The target was a DUF1579 domain-containing protein from Alphaproteobacteria. Its binding site consisted mostly of β-strands and their adjoining loops, and the binder was a helical miniprotein of 77 residues.

Target sequence: MKTMIAGAAGALALSGSAWAQQPAEPPAEALHYLIGEWDGTGWAAGPDGRRSEFRVHEIITSRAGGHAVSMQGAGYASFGEGQPERQVHDAFALMWADRDGSYHIRSVVMQGHTVETEIELGENSFQWGFDAGPMGETRYTTTVEDGVWHEVGERRTGEGDWTVFLEMTLERAG

Starting design: MPDFYRALLRLTGDPELAEEIVLEVYRNGGAADARVMFYVYRRLREAGVPEEDILEALRPFMTEEDFEELKRRVARE

The predicted pose of the binder on its target:
Amino acid sequence: MKTMIAGAAGALALSGSAWAQQPAEPPAEALHYLIGEWDGTGWAAGPDGRRSEFRVHEIITSRAGGHAVSMQGAGYASFGEGQPERQVHDAFALMWADRDGSYHIRSVVMQGHTVETEIELGENSFQWGFDAGPMGETRYTTTVEDGVWHEVGERRTGEGDWTVFLEMTLERAG
Amino acid sequence: MPDFYRALLRLTGDPELAEEIVLEVYRNGGAADARVMFYVYRRLREAGVPEEDILEALRPFMTEEDFEELKRRVARE
Repeated sequence: MKTMIAGAAGALALSGSAWAQQPAEPPAEALHYLIGEWDGTGWAAGPDGRRSEFRVHEIITSRAGGHAVSMQGAGYASFGEGQPERQVHDAFALMWADRDGSYHIRSVVMQGHTVETEIELGENSFQWGFDAGPMGETRYTTTVEDGVWHEVGERRTGEGDWTVFLEMTLERAG
Repeated sequence: MPDFYRALLRLTGDPELAEEIVLEVYRNGGAADARVMFYVYRRLREAGVPEEDILEALRPFMTEEDFEELKRRVARE
């Protein structure tokens, strides 16, 4: 444990380690690989397994001086020959790092459902989810590798196994 | 688990609308809370489905607590 204000020019006495890391790595640096625009396609299914396909566009932007990223997602699908696309997904999220090094997401989708929860980080990867009560648990895992964003949504009810209900693959937009 | 697509198809007689609503729900996480189901309720009212038929059809997909909240939201509209 380090408790000295030595050479830091501050008047504060301390617990040593948290503030002594100057300059700190930028907050939210573990999310930097996500920044940019992304285009792709995917599918989602209800409990009957019936898949519907969609196209998706994601915009990930550095915010608040690098302490956060915003995520803006839109999805579109058509439901009939010759019919125009309709928007079937509209989501906004903020992801950030807290002082203790944990990462968090707060999201809202077009139907008004909101989630705030901790993110589990991996190498160019993150996972988060929520408990939908008797409808089960939902979790999303995103991995970026070689410029490809691959995302899988999984659902589990009760004591059942995780079942994939959504998968999408995006590439960086030009 | 009840078949959400078939419930919507019975209410609307419209397979494309039923597919659209299912995709909207599940693409956005598949939650069946009162906010999500109030969105579904409004989509079905716009399609001309009577309130009572919608509430009866959505009930199996919700907890009792969420269904009571849905009814409160419907009553305020």

All structures and effects on binding described here came from computational prediction, and none was measured in a laboratory. Each trial was built on the running best and compared with it, beginning with the starting design.

## Trial 1

E20K/R27P/F61T gave a poorer predicted binder. In binder helix 2, Lys20 lost the salt bridge to target Arg86, setting two positive charges together. Pro27, a likely helix breaker, gave up arginine's contacts with target Phe54 and His89. Position 61 in helix 4 remained marginal to the interface. No single substitution could be blamed.

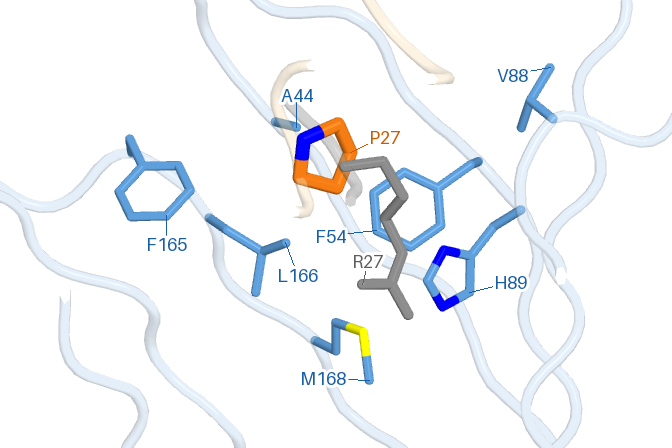
R27P beside target Phe54, His89 and Leu166, with the old side chain gray, the new one orange and target residues blue. Throughout, dashed lines are the polar contacts of just the one model drawn; a bond that most other predictions lack is treated as absent in the text.

## Trial 2

A32I was inferior by the score. The binder's loop alanine had rested against target Met135, whereas isoleucine only grazed Ala132, Pro134 and Met135. The branched side chain apparently added bulk without finding a snug fit.

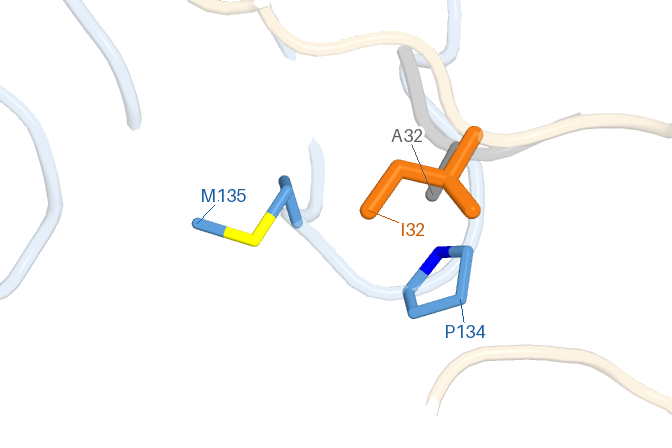
A32I near target Pro134 and Met135.

## Trial 3

L23Y made a poorer predicted binder. Tyrosine kept leucine's contacts with target Ser52, Phe79 and Val88 and added Ala44, but binder Glu16 and Glu19 came away from Phe79. The larger ring may have shifted helix 2.

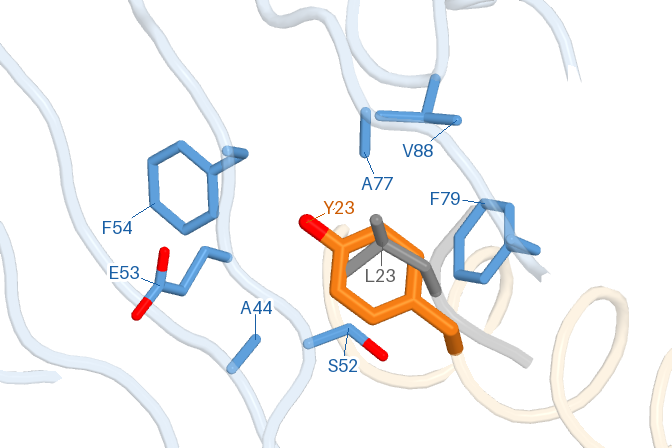
L23Y among target Ala44, Ser52, Phe79 and Val88.

## Trial 4

By the score, E19I/E24F/R27V was inferior. Binder Ile19 lost glutamate's hydrogen bond to target Ser52 and its packing against Arg50 and Phe79. Binder Phe24 added contact with target Met110 and Gln111, while Val27 kept arginine's packing partners. The extra hydrophobic surface may not have repaid the losses at position 19, although the effects were not separated.

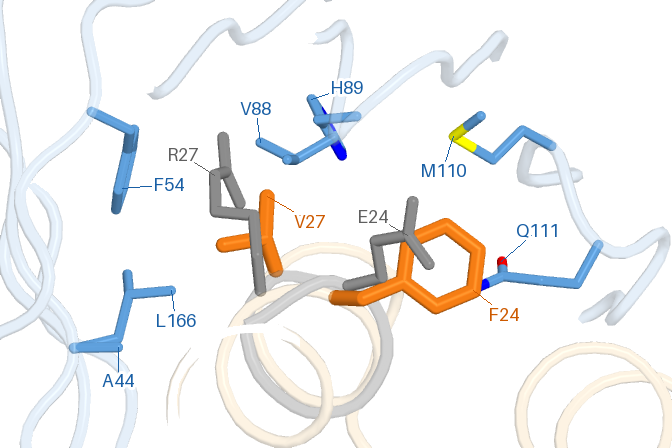
R27V and E24F with target Phe54, Val88, His89, Met110 and Gln111.

## Trial 5

Y39N produced a far poorer predicted binder. The tyrosine in binder helix 3 had lain against target Gln111, and asparagine replaced that packing with a hydrogen bond to the Gln111 backbone. The ring's broad surface was probably worth more than a polar bond that must compete with water.

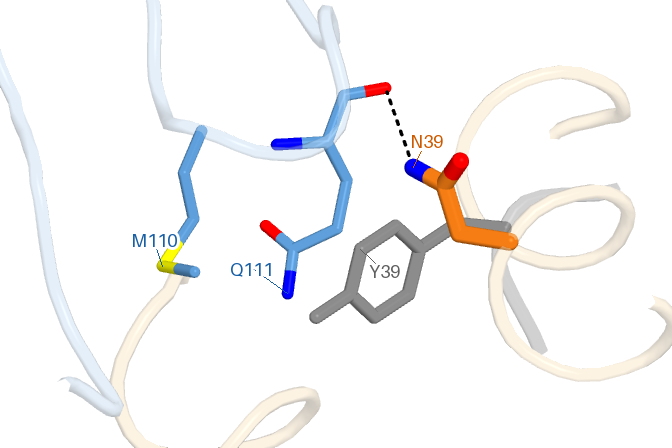
Y39N beside target Met110 and Gln111.

## Trial 6

The E20L/Y26N/R27Q variant was inferior by the score. Binder Leu20 could not form the salt bridge to target Arg86. Asn26 traded tyrosine's packing along target Ala45, Gly46 and Pro47 for hydrogen bonds to the Ala45 backbone and Arg155. Gln27 still bonded to target His89 but lost Leu166. Any of these changes could have contributed.

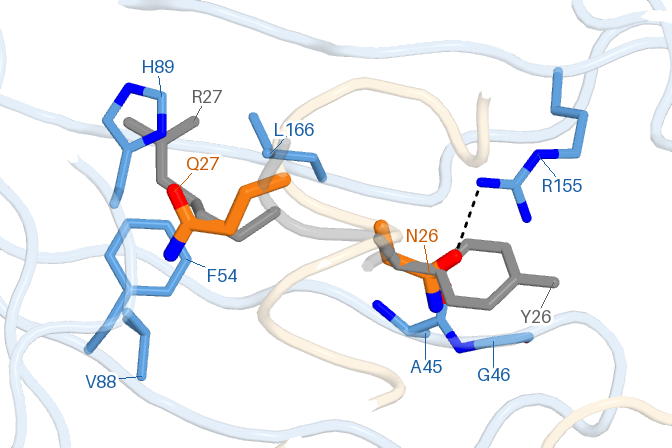
R27Q and Y26N with target Ala45, Phe54, His89 and Arg155.

## Trial 7

E24I/R27M/G30K yielded a poorer predicted binder. Ile24 lost a backbone hydrogen bond to target Gln111, and Met27 lost contact with target Leu166. In the binder loop, Lys30 reached target Val109, His113, Val115 and Phe130, but neighboring Gly29 lost its backbone hydrogen bonds to target Thr138, Tyr140 and Arg155. The lysine may have displaced the loop, though it was not tried alone.

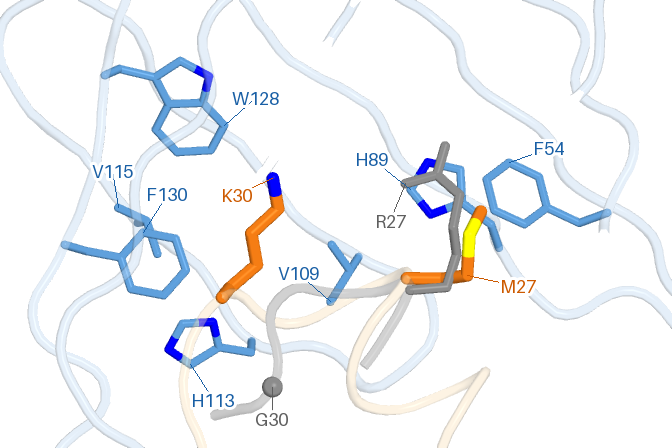
R27M and G30K with target Phe54, His89, Val109, His113 and Phe130.

## Trial 8

L23V was far inferior by the score. Leucine had fitted among target Ser52, Phe79 and Val88, but the variant could not be placed reliably on the target, so its contacts were unknown. Valine is shorter and less favorable in helices, and either property might have mattered.

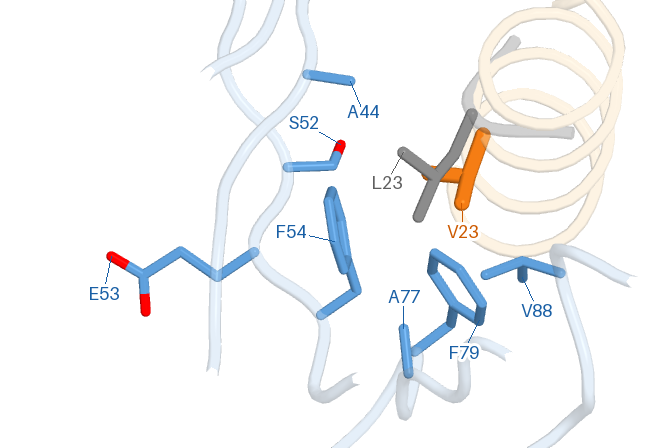
L23V laid onto the earlier design's pose, near target Ser52, Phe79 and Val88.

## Trial 9

E24A gave a better predicted binder and became the running best. Glutamate had pressed against target Val88 and made a backbone hydrogen bond to Gln111, whereas alanine only brushed both. Binder Val36 gained a backbone-to-backbone hydrogen bond with target Gln111, although the Gly29 bond to target Arg155 and the Ala32 contact with target Met135 were lost. Removing a charge from beside a hydrophobic residue may have let the binder settle more comfortably.

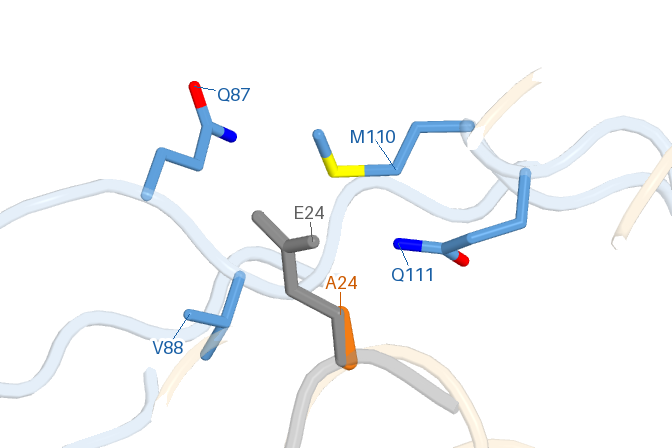
E24A near target Val88 and Gln111.

## Trial 10

With E20D, the design was a far poorer predicted binder. Aspartate kept the salt bridge to target Arg86 and the contact with Phe79, but no longer packed against Arg86. Charge alone therefore seemed insufficient, and glutamate's extra reach and greater helix propensity may both have counted.

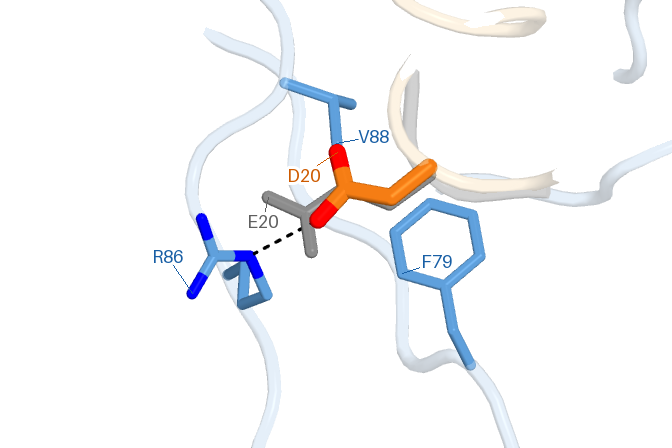
E20D beside target Phe79 and Arg86.

## Trial 11

E20L, this time alone, was inferior by the score. Leucine preserved the packing against target Phe79 and Arg86 but lacked the salt bridge. Together with the larger setback from aspartate, this suggested that position 20 needed both length and negative charge.

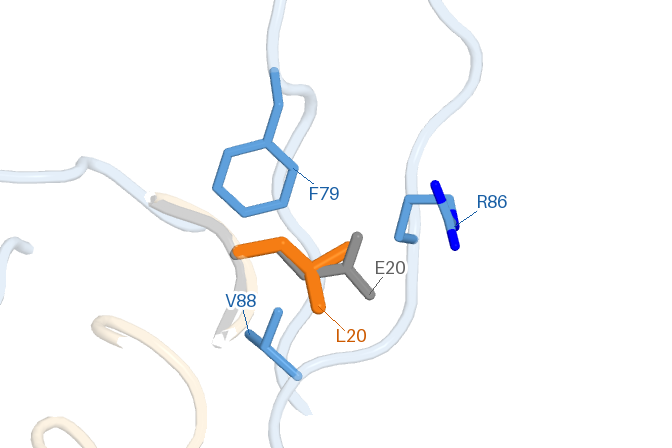
E20L with target Phe79, Arg86 and Val88.

## Trial 12

G29M made a far poorer predicted binder. Methionine reached target Val109, His113 and Phe130 and formed a backbone hydrogen bond to Arg155, but lost glycine's bonds to Thr138 and Tyr140. The backbone bonds from binder Arg27 to target Tyr140 and from binder Val36 to target Gln111 also disappeared. Glycine probably allowed a close loop approach that a side chain prevented.

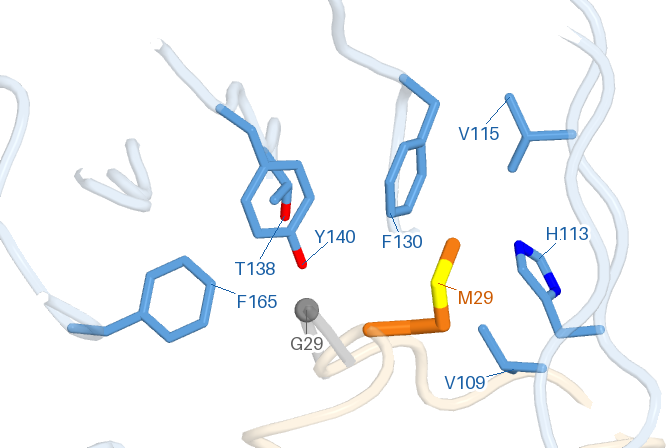
G29M among target Val109, His113, Phe130, Thr138 and Tyr140.

## Trial 13

R27Y was superior by the score and joined E24A in the running best. Tyrosine retained arginine's packing against target Phe54, His89 and Leu166 and its backbone hydrogen bond to Tyr140, while dropping the bond to His89. An aromatic ring plausibly suited this largely hydrophobic patch better than a flexible, charged side chain.

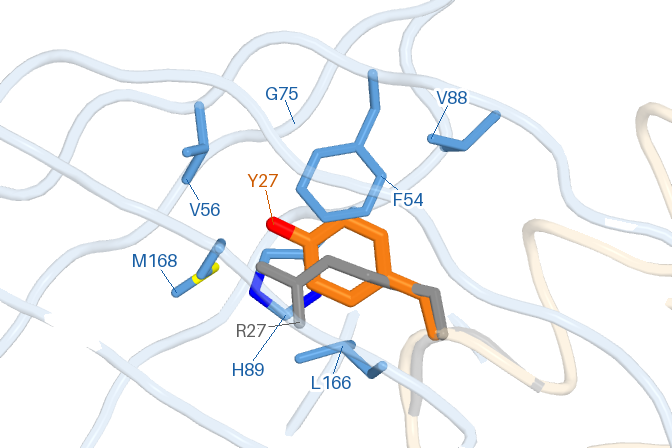
R27Y among target Phe54, His89 and Leu166.

## Trial 14

D3R/E16Q/L23W proved far inferior by the score. Arg3 removed a like-charge pairing with target Asp48 but made no lasting contact, and Gln16 stayed against target Phe79. Trp23 added target Ala44, Phe54 and Ala77 to leucine's partners, while binder Glu19 lost target Ser52 and binder Tyr26 lost target Pro47. As with tyrosine at position 23, excess bulk may have unseated neighboring residues, but tryptophan's share of the effect was not isolated.

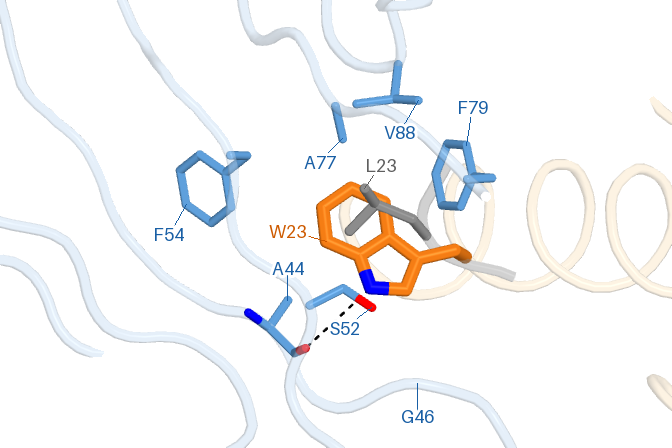
L23W among target Ala44, Ser52, Phe54, Ala77 and Phe79.

## Trial 15

Y26L resulted in a poorer predicted binder. In the running best, tyrosine had spanned target Gly46, Pro47 and Met135, but leucine reached only Ala45 and Gly46. A flat ring seemed better able to bridge this surface.

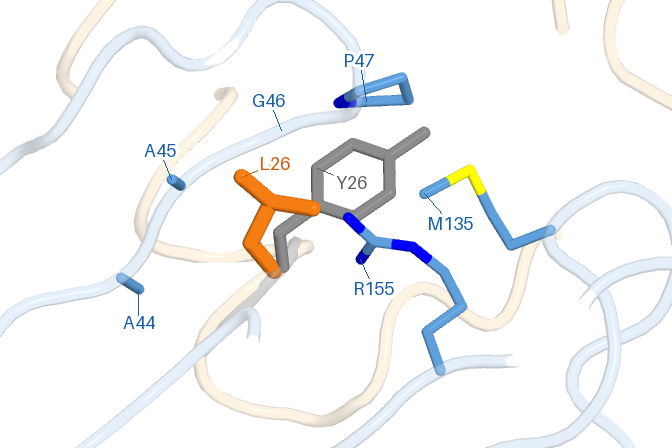
Y26L near target Ala45, Gly46, Pro47 and Met135.

## Trial 16

R6E/Y26F/E51P gave a better predicted binder and was carried forward. Phe26 kept tyrosine's contacts with target Gly46, Pro47 and Met135 and added Arg155, while binder Asn28 gained a hydrogen bond to the backbone of target Val88. Binder positions 6 and 51, in helices 1 and 4, had no stable target contact before or after. Only Y26F lay at the interface, but the other substitutions could have acted through charge or folding.

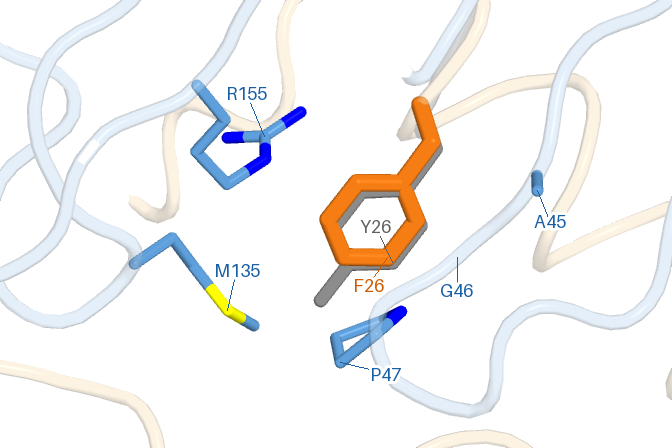
Y26F with target Gly46, Pro47, Met135 and Arg155.

## The resulting design

The best design overall carried R6E/E24A/Y26F/R27Y/E51P. It was a far better predicted binder than the starting design, and its interface was modelled with confidence.

Final design: MPDFYEALLRLTGDPELAEEIVLAVFYNGGAADARVMFYVYRRLREAGVPPEDILEALRPFMTEEDFEELKRRVARE

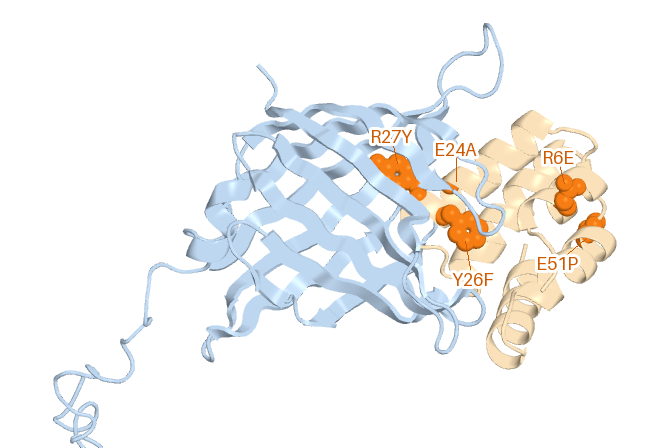
The whole final complex, with the target pale blue, the binder pale orange and side chains that differ from the start shown as orange spheres.

## What the predictions favored

Binder helix 2 and the following loop carried most of the interface. The predictions favored glutamate at position 20, long enough to pack against target Arg86 while pairing with its charge, and leucine at 23 against target Ser52, Phe79 and Val88. They preferred a small residue at 24 and aromatic rings at 26, over target Gly46, Pro47 and Met135, and at 27, against target Phe54, His89 and Leu166. In the loop, they favored glycine at 29, whose backbone bonded to target Thr138, Tyr140 and Arg155, and alanine over isoleucine at 32. Helix 3 was better served by tyrosine than asparagine at 39, against target Gln111.

The changes to avoid were shortening or neutralizing binder Glu20, shrinking or enlarging Leu23, removing the rings at 26 or 39, and adding bulk to the loop. New contacts generally did not improve predicted binding when they came at the expense of neighboring packing or backbone hydrogen bonds.